# Shaping a Minibinder for Golgi SNAP Receptor Complex Member 1

Our target was Golgi SNAP receptor complex member 1, a membrane-trafficking protein, here from the Pentapetalae group of flowering plants. The site was a helical surface mixing charged and hydrophobic side chains.

Target sequence: MEVSSSWDALRKQARKLEAQLDEQMNSYRKVVSTKVSTKSDTTETDLESGIDQLLKQLQQLNSQMQAWVSSGGSEMVSHTLTRHQEILQDLTQVLWVLNQ

Starting minibinder, 82 residues: PSRLARRIERLLRRRAAAFRRALRSGAYGPGERRAAYQRAAELYVDALGFLRRAGAELSYRIRRRPNRALDELDDVIIALSQ

A model of the two together, with the target as the first chain:
């Protein structure tokens, strides 16, 4: 049975950041979808900036998880890393779409 | 596509709850915990494969619930590994 407090901590941190991103992306989507006409919106800009900051943090965390897996891991660990990389890609894509 | 995501979510939550109940009840001896870990990990990997194959048709919003259900299963996997 694989047990690693470092690996468990990394994936728990990733899940926490992803949950925060879920919440802020939901708020951002609502702001963007209800905007009638505005060239600048402090709420929209603050949400976008906050989401960008969280995405950077999640990317750094995924890099740490990758380094951990590269040092040797199980099949389950490799699949977990891939899952979080895919979630990061998904969230990045959503932000990109919403900015168009 | 949302029906598919809801089916996956329900399956994952039901299976995670069953694992949690067995853990709480002390039903797992050491060998049984290892077998349960393997089953939970297999379910996790299978669900990921299914979601990946369907991913081109699933938006992030639709995948939110299955992803939270995967987090619940992951908590079970961590508990089984301890």
């Amino acid at each position: 049975m694989e047990v690693s407090s470092s690996w468990d901590a990394l994936r728990k941190q990733a899940r926490k950041l992803e949950a925060q991103l879920d919440e802020q992306m939901n708020s951002y989507r609502k702001v963007v979808s209800t905007k009638v006409s505005t060239k600048s919106d402090t709420t929209e800009t603050d949400l976008e900036s906050g989401i960008d900051q969280l995405l950077k943090q999640l990317q750094q965390l995924n890099s740490q998880m990758q380094a951990w897996v590269s040092s040797g891991g199980s099949e389950m660990v490799s699949h977990t890393l891939t899952r979080h990389q895919e979630i990061l890609q998904d969230l990045t894509q959503v932000l990109w779409v919403l900015n168009q | 596509p949302s029906r598919l995501a809801r089916r996956i979510e329900r399956l994952l939550r039901r299976r995670a709850a069953a694992f949690r109940r067995a853990l709480r009840s002390g039903a797992y001896g050491p060998g049984e915990r290892r077998a349960a870990y393997q089953r939970a990990a297999e379910l996790y990997v299978d669900a990921l494969g299914f979601l990946r194959r369907a991913g081109a048709e699933l938006s992030y919003r639709i995948r939110r619930r299955p992803n939270r259900a995967l987090d619940e299963l992951d908590d079970v996997i961590i508990a089984l590994s301890q």

All structures, and all verdicts on whether binding rose, fell or held, were computed rather than measured. Each design was made from, and compared with, the best so far, which we'll call the working design.

## 1. Y37W

We began in binder helix 2 with Y37W, enlarging a tyrosine that rested against target M1. Predicted target engagement fell, so the starting design stayed. The variant could not be placed reliably, leaving no contacts to explain why.

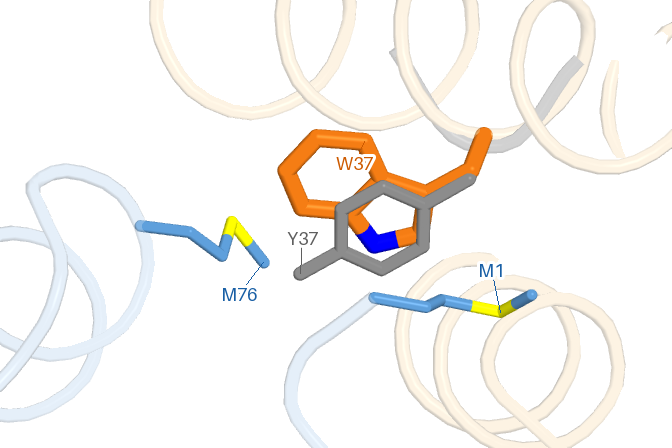
Y37W overlaid on the earlier pose near target M1 and M76, with the old side chain gray, the new one orange and target residues blue. Throughout, dashed lines are the polar contacts of just the one model drawn; the text goes by what most predictions agree on, which may be fewer bonds.

## 2. I77V

In helix 3, I77V trimmed an isoleucine lying against target M76. Set against the starting design, its predicted binding was far superior, and it became the working design. Valine kept the M76 contact, while binder Y44 and D74 gained hydrogen bonds to target T80. The smaller residue may have let the helices settle better, outweighing lost contacts with target D8 and D22.

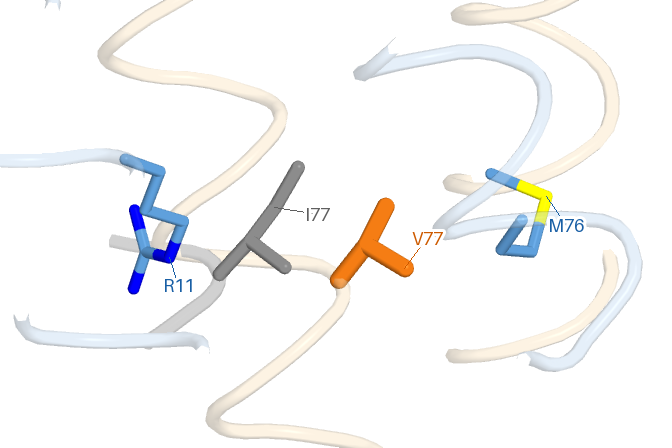
I77V beside target R11 and M76.

## 3. V77W

Next, V77W replaced that valine, which touched target M76, with tryptophan. Computationally, this binder bound far less favorably, and we kept valine. No trustworthy pose emerged, but both substitutions here suggested limited room.

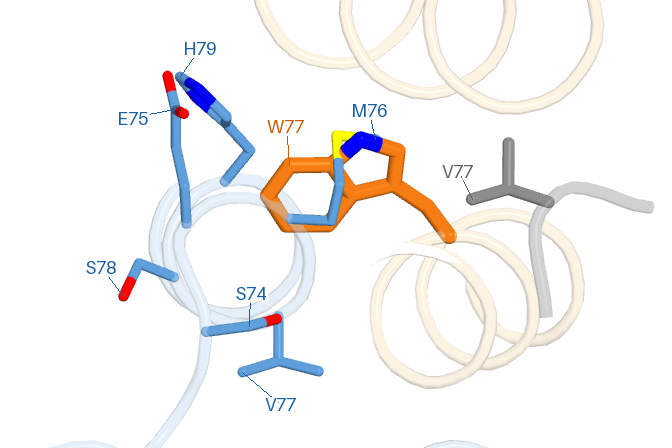
V77W overlaid on the earlier pose, with target residues S74 through H79.

## 4. I78F

One position along, I78F put an aromatic ring where isoleucine met target R11. Predicted engagement improved, and F78 joined the working design. The ring reached target D8 as well as R11, and its broader surface probably compensated for a lost salt bridge between binder R64 and target D22.

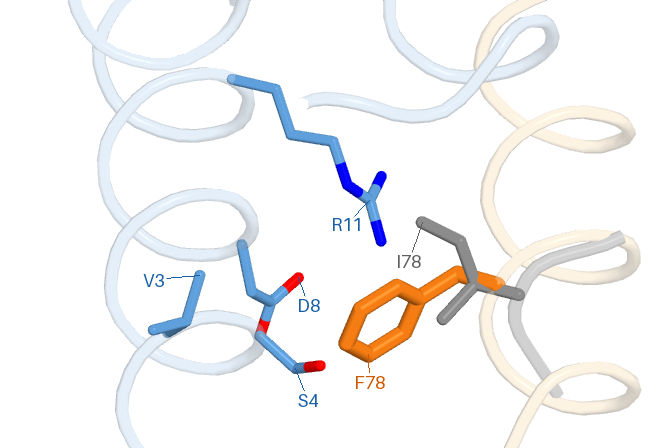
I78F with target V3, S4, D8 and R11.

## 5. Y44A

Back in helix 2, Y44A removed a tyrosine that touched target M76 and hydrogen-bonded to target T80 and R83. Predicted binding was far inferior, so Y44 stayed. The variant had no dependable pose, though alanine could presumably replace neither ring nor hydroxyl.

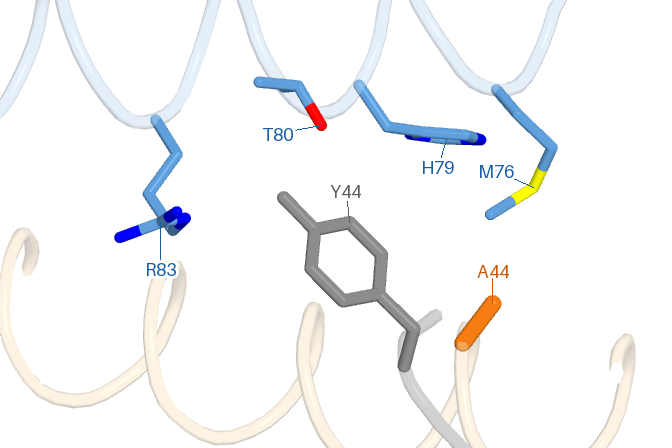
Y44A overlaid on the earlier pose, facing target M76, H79, T80 and R83.

## 6. Y44K

What about Y44K, offering those same target residues a long, charged side chain? Computationally, it bound far less favorably, and tyrosine stayed. Lysine still touched target M76 and hydrogen-bonded to its backbone and to T80, but the bond to R83 disappeared. A flexible cation was probably a poor neighbor for that arginine.

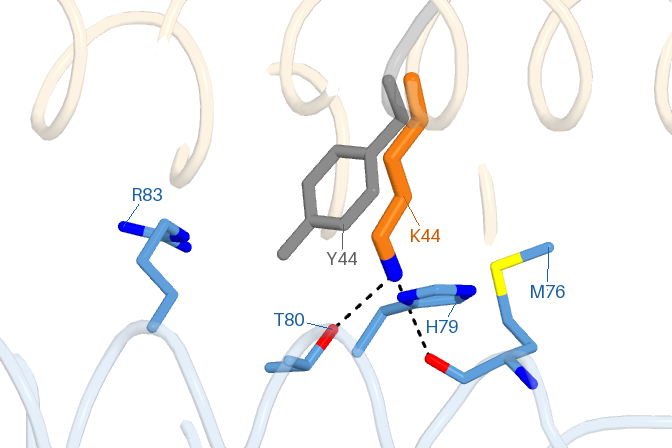
Y44K among target M76, H79, T80 and R83.

## 7. L48F, E57Q and P66V

Here L48F, E57Q and P66V came together. L48, in helix 2, lay against target H79 and R83; loop residue E57 and helix 3's P66 had no lasting target contact. Predicted engagement improved, and all three entered the working design.

F48 spanned target T82, R83 and E86, while Q57 and V66 remained without steady partners. Binder R64 regained its salt bridge to target D22, and binder F78 reached target W7. Broader packing or a proline-free helix may have helped, but we could not separate their effects.

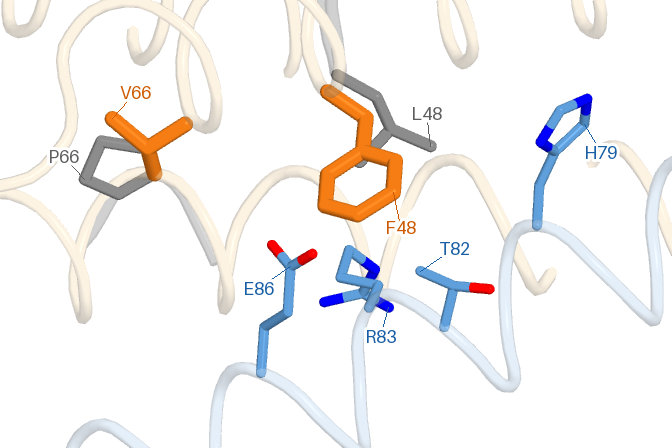
L48F and P66V, with target H79, T82, R83 and E86.

## 8. Y60P

In helix 3, Y60P replaced a tyrosine that hydrogen-bonded to target D22 and nestled against target D90, L91 and V94. Modelled binding was far inferior, and Y60 was retained. The binder adopted a different pose, with proline merely grazing target K30. Lost contacts and a disturbed helix were both plausible causes.

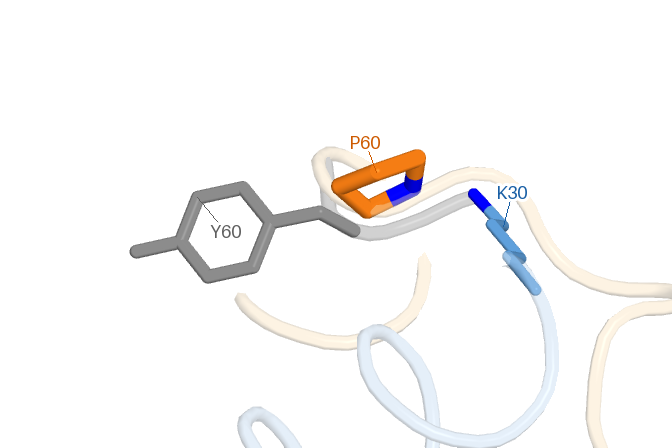
Y60P near target K30, with the old binder overlaid on the new pose.

## 9. A41S, R64A and F78Y

This design combined A41S, R64A and F78Y. A41, in helix 2, touched target M76; in helix 3, R64 paired with target D22 and F78 covered target W7, D8 and R11. Computationally, it bound less favorably, and none was kept.

Y78 preserved the ring's contacts, but S41 and A64 only brushed the target. The pose shifted, and binder Y44 lost its packing against target M76 and its hydrogen bond to T80. No single substitution could be blamed.

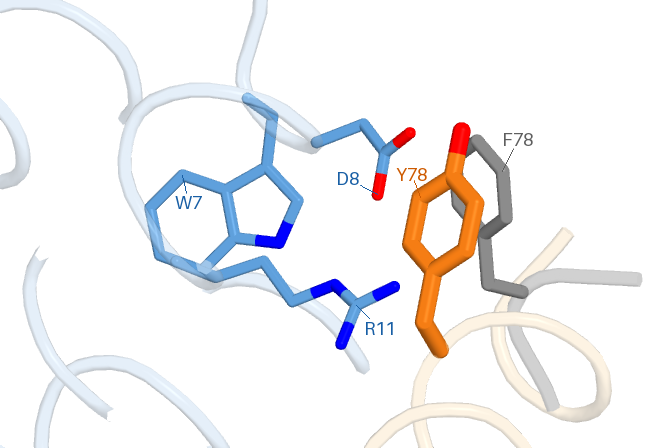
F78Y against target W7, D8 and R11.

## 10. R63L

R63L removed a helix 3 charge that formed a salt bridge with target D90. Predicted engagement was comparable, so the working design stood. Leucine scarcely reached D90, suggesting that the bridge added little, as often happens with exposed charge pairs.

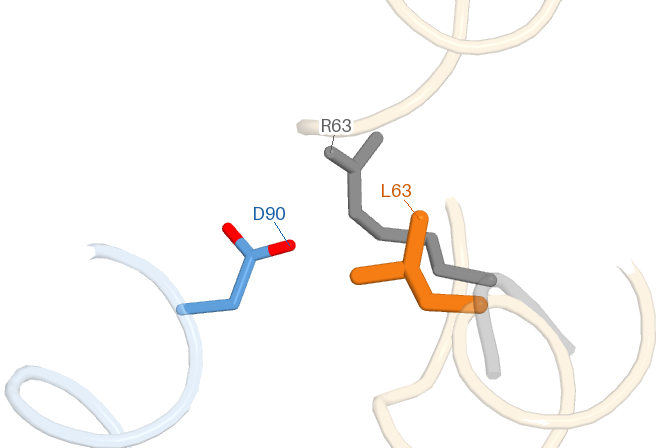
R63L beside target D90.

## 11. N67H

A turn further on, N67H replaced an asparagine that touched target R83 and I87 and hydrogen-bonded to R83. Predicted binding was essentially indistinguishable, and N67 stayed. Histidine reproduced those contacts, so either polar side chain seemed to serve.

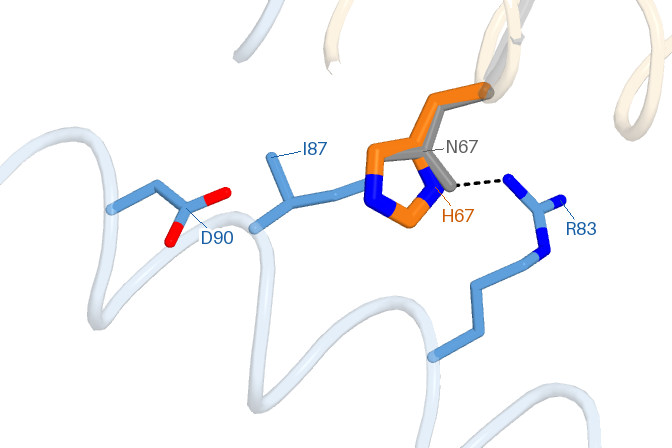
N67H with target R83, I87 and D90.

## 12. A41G

A41G deleted a methyl group resting on target M76. Computationally, this binder bound comparably, and alanine was retained. Glycine hardly met M76, and binder V45 lost touch with it too; apparently those contacts were dispensable.

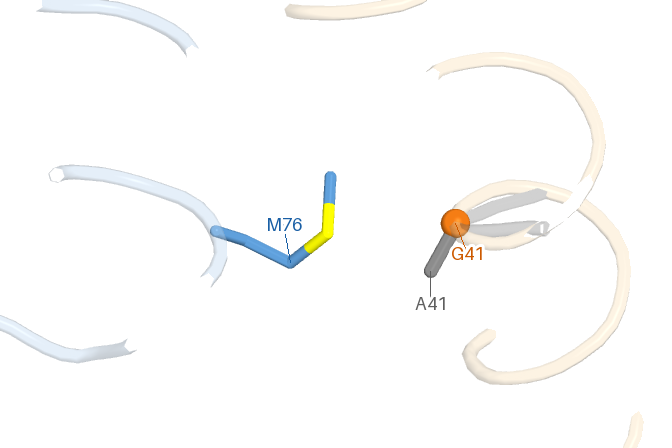
A41G next to target M76.

## 13. V45M

V45M lengthened a helix 2 side chain that sat against target M76 and H79. Predicted engagement dropped, so valine remained. Methionine met target H79 and T82 in a shifted pose, where binder A41 and Y44 left target M76 and Y44 lost its hydrogen bond to target T80. The extra length may have pushed the helix out of register.

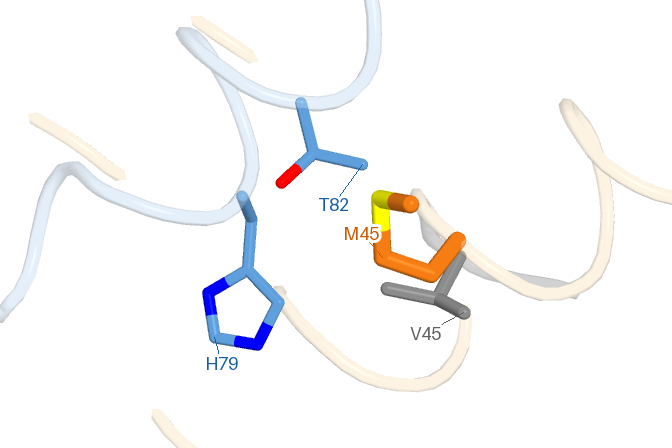
V45M with target H79 and T82, the old binder overlaid on the new pose.

## 14. Y44V

Y44V swapped in a small hydrophobic residue for the tyrosine, which by now touched target M76, H79 and T80 and hydrogen-bonded to T80 and R83. Predicted binding was far inferior, and Y44 stayed. The pose shifted, and valine only skimmed target R83, probably lacking both the reach and the polar tip needed here.

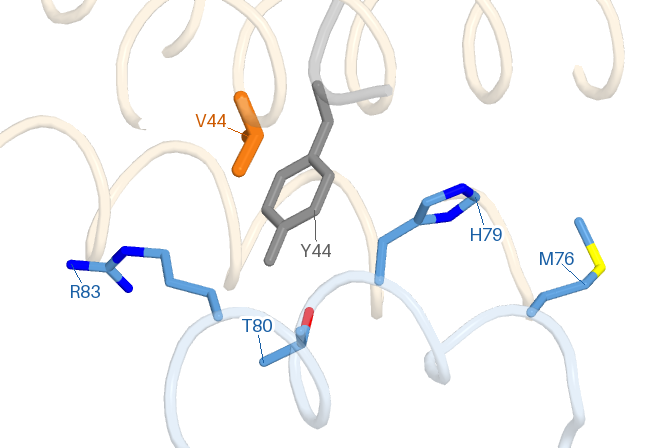
Y44V facing target M76, H79, T80 and R83.

## 15. A41N, D75N and F78L

Then came A41N, D75N and F78L. A41 touched target M76, helix 3's D75 formed salt bridges with target R11 and R15, and F78 covered target W7, D8 and R11. Computationally, the combination bound far less favorably and was set aside.

In a different pose, N41 hydrogen-bonded to target R83, N75 had no stable partner, and L78 kept only target D8. Lost charge, reduced packing and crowding at position 41 could each have contributed.

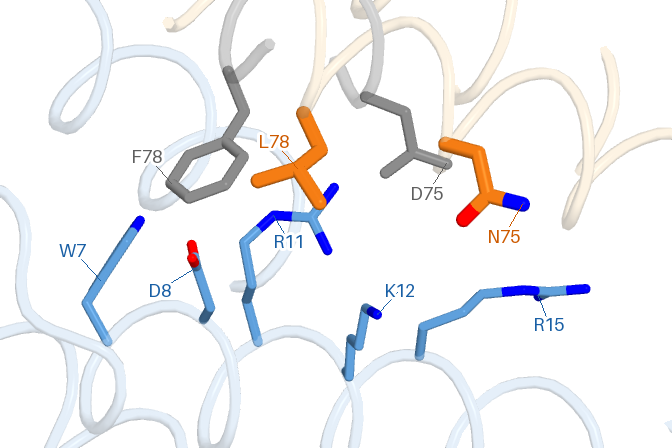
F78L and D75N, with target W7, D8, R11, K12 and R15.

## 16. Y44W, R63E and R64V

Y44W, R63E and R64V changed the tyrosine bonded to target T80 and R83, and the arginines paired with target D90 and D22. Predicted engagement fell sharply, and the working design stood.

W44 packed broadly but lacked the hydrogen bonds, E63 put a negative charge beside target D90, and V64 touched target D22 without a salt bridge. Any of these might have hurt.

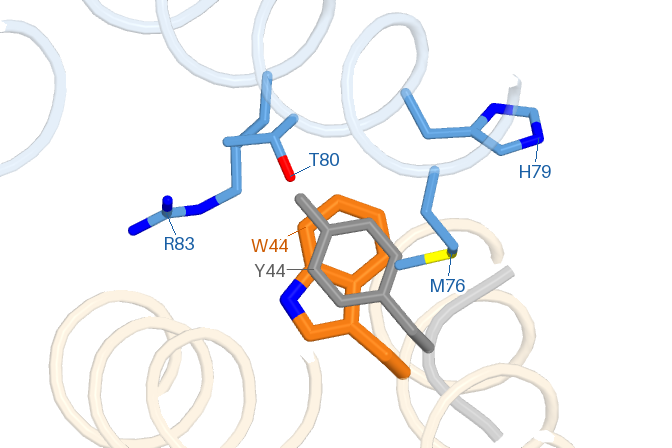
Y44W among target M76, H79, T80 and R83.

## What the target wanted

The best design overall was design 7, carrying L48F, E57Q, P66V, I77V and I78F. Its predicted binding was far better than the starting design's, and its interface was modelled confidently.

Final sequence: PSRLARRIERLLRRRAAAFRRALRSGAYGPGERRAAYQRAAELYVDAFGFLRRAGAQLSYRIRRRVNRALDELDDVVFALSQ

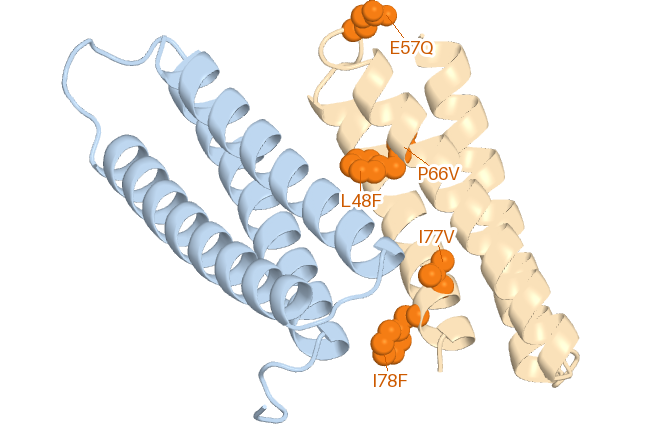
The final complex, with the target pale blue, the binder pale orange and side chains changed from the start as orange spheres.

So what should you take away? The predictions favored tyrosine at binder position 44, combining packing with hydrogen bonds to target T80 and R83, and favored keeping Y60 against target D90, L91 and V94. Around target M76 they preferred compact binder residues: alanine or glycine at 41, and valine at 45 and 77. Phenylalanine suited position 78 and possibly 48, where it was tested only in combination.

In the favored model, binder D71, D74 and D75 faced the target's arginines, while binder R52, R64 and R68 met its acidic residues, though none was tested alone. Position 63 tolerated leucine, and 67 histidine. The predictions argued against replacing Y44, putting proline at 60, or adding bulk at 45 or 77.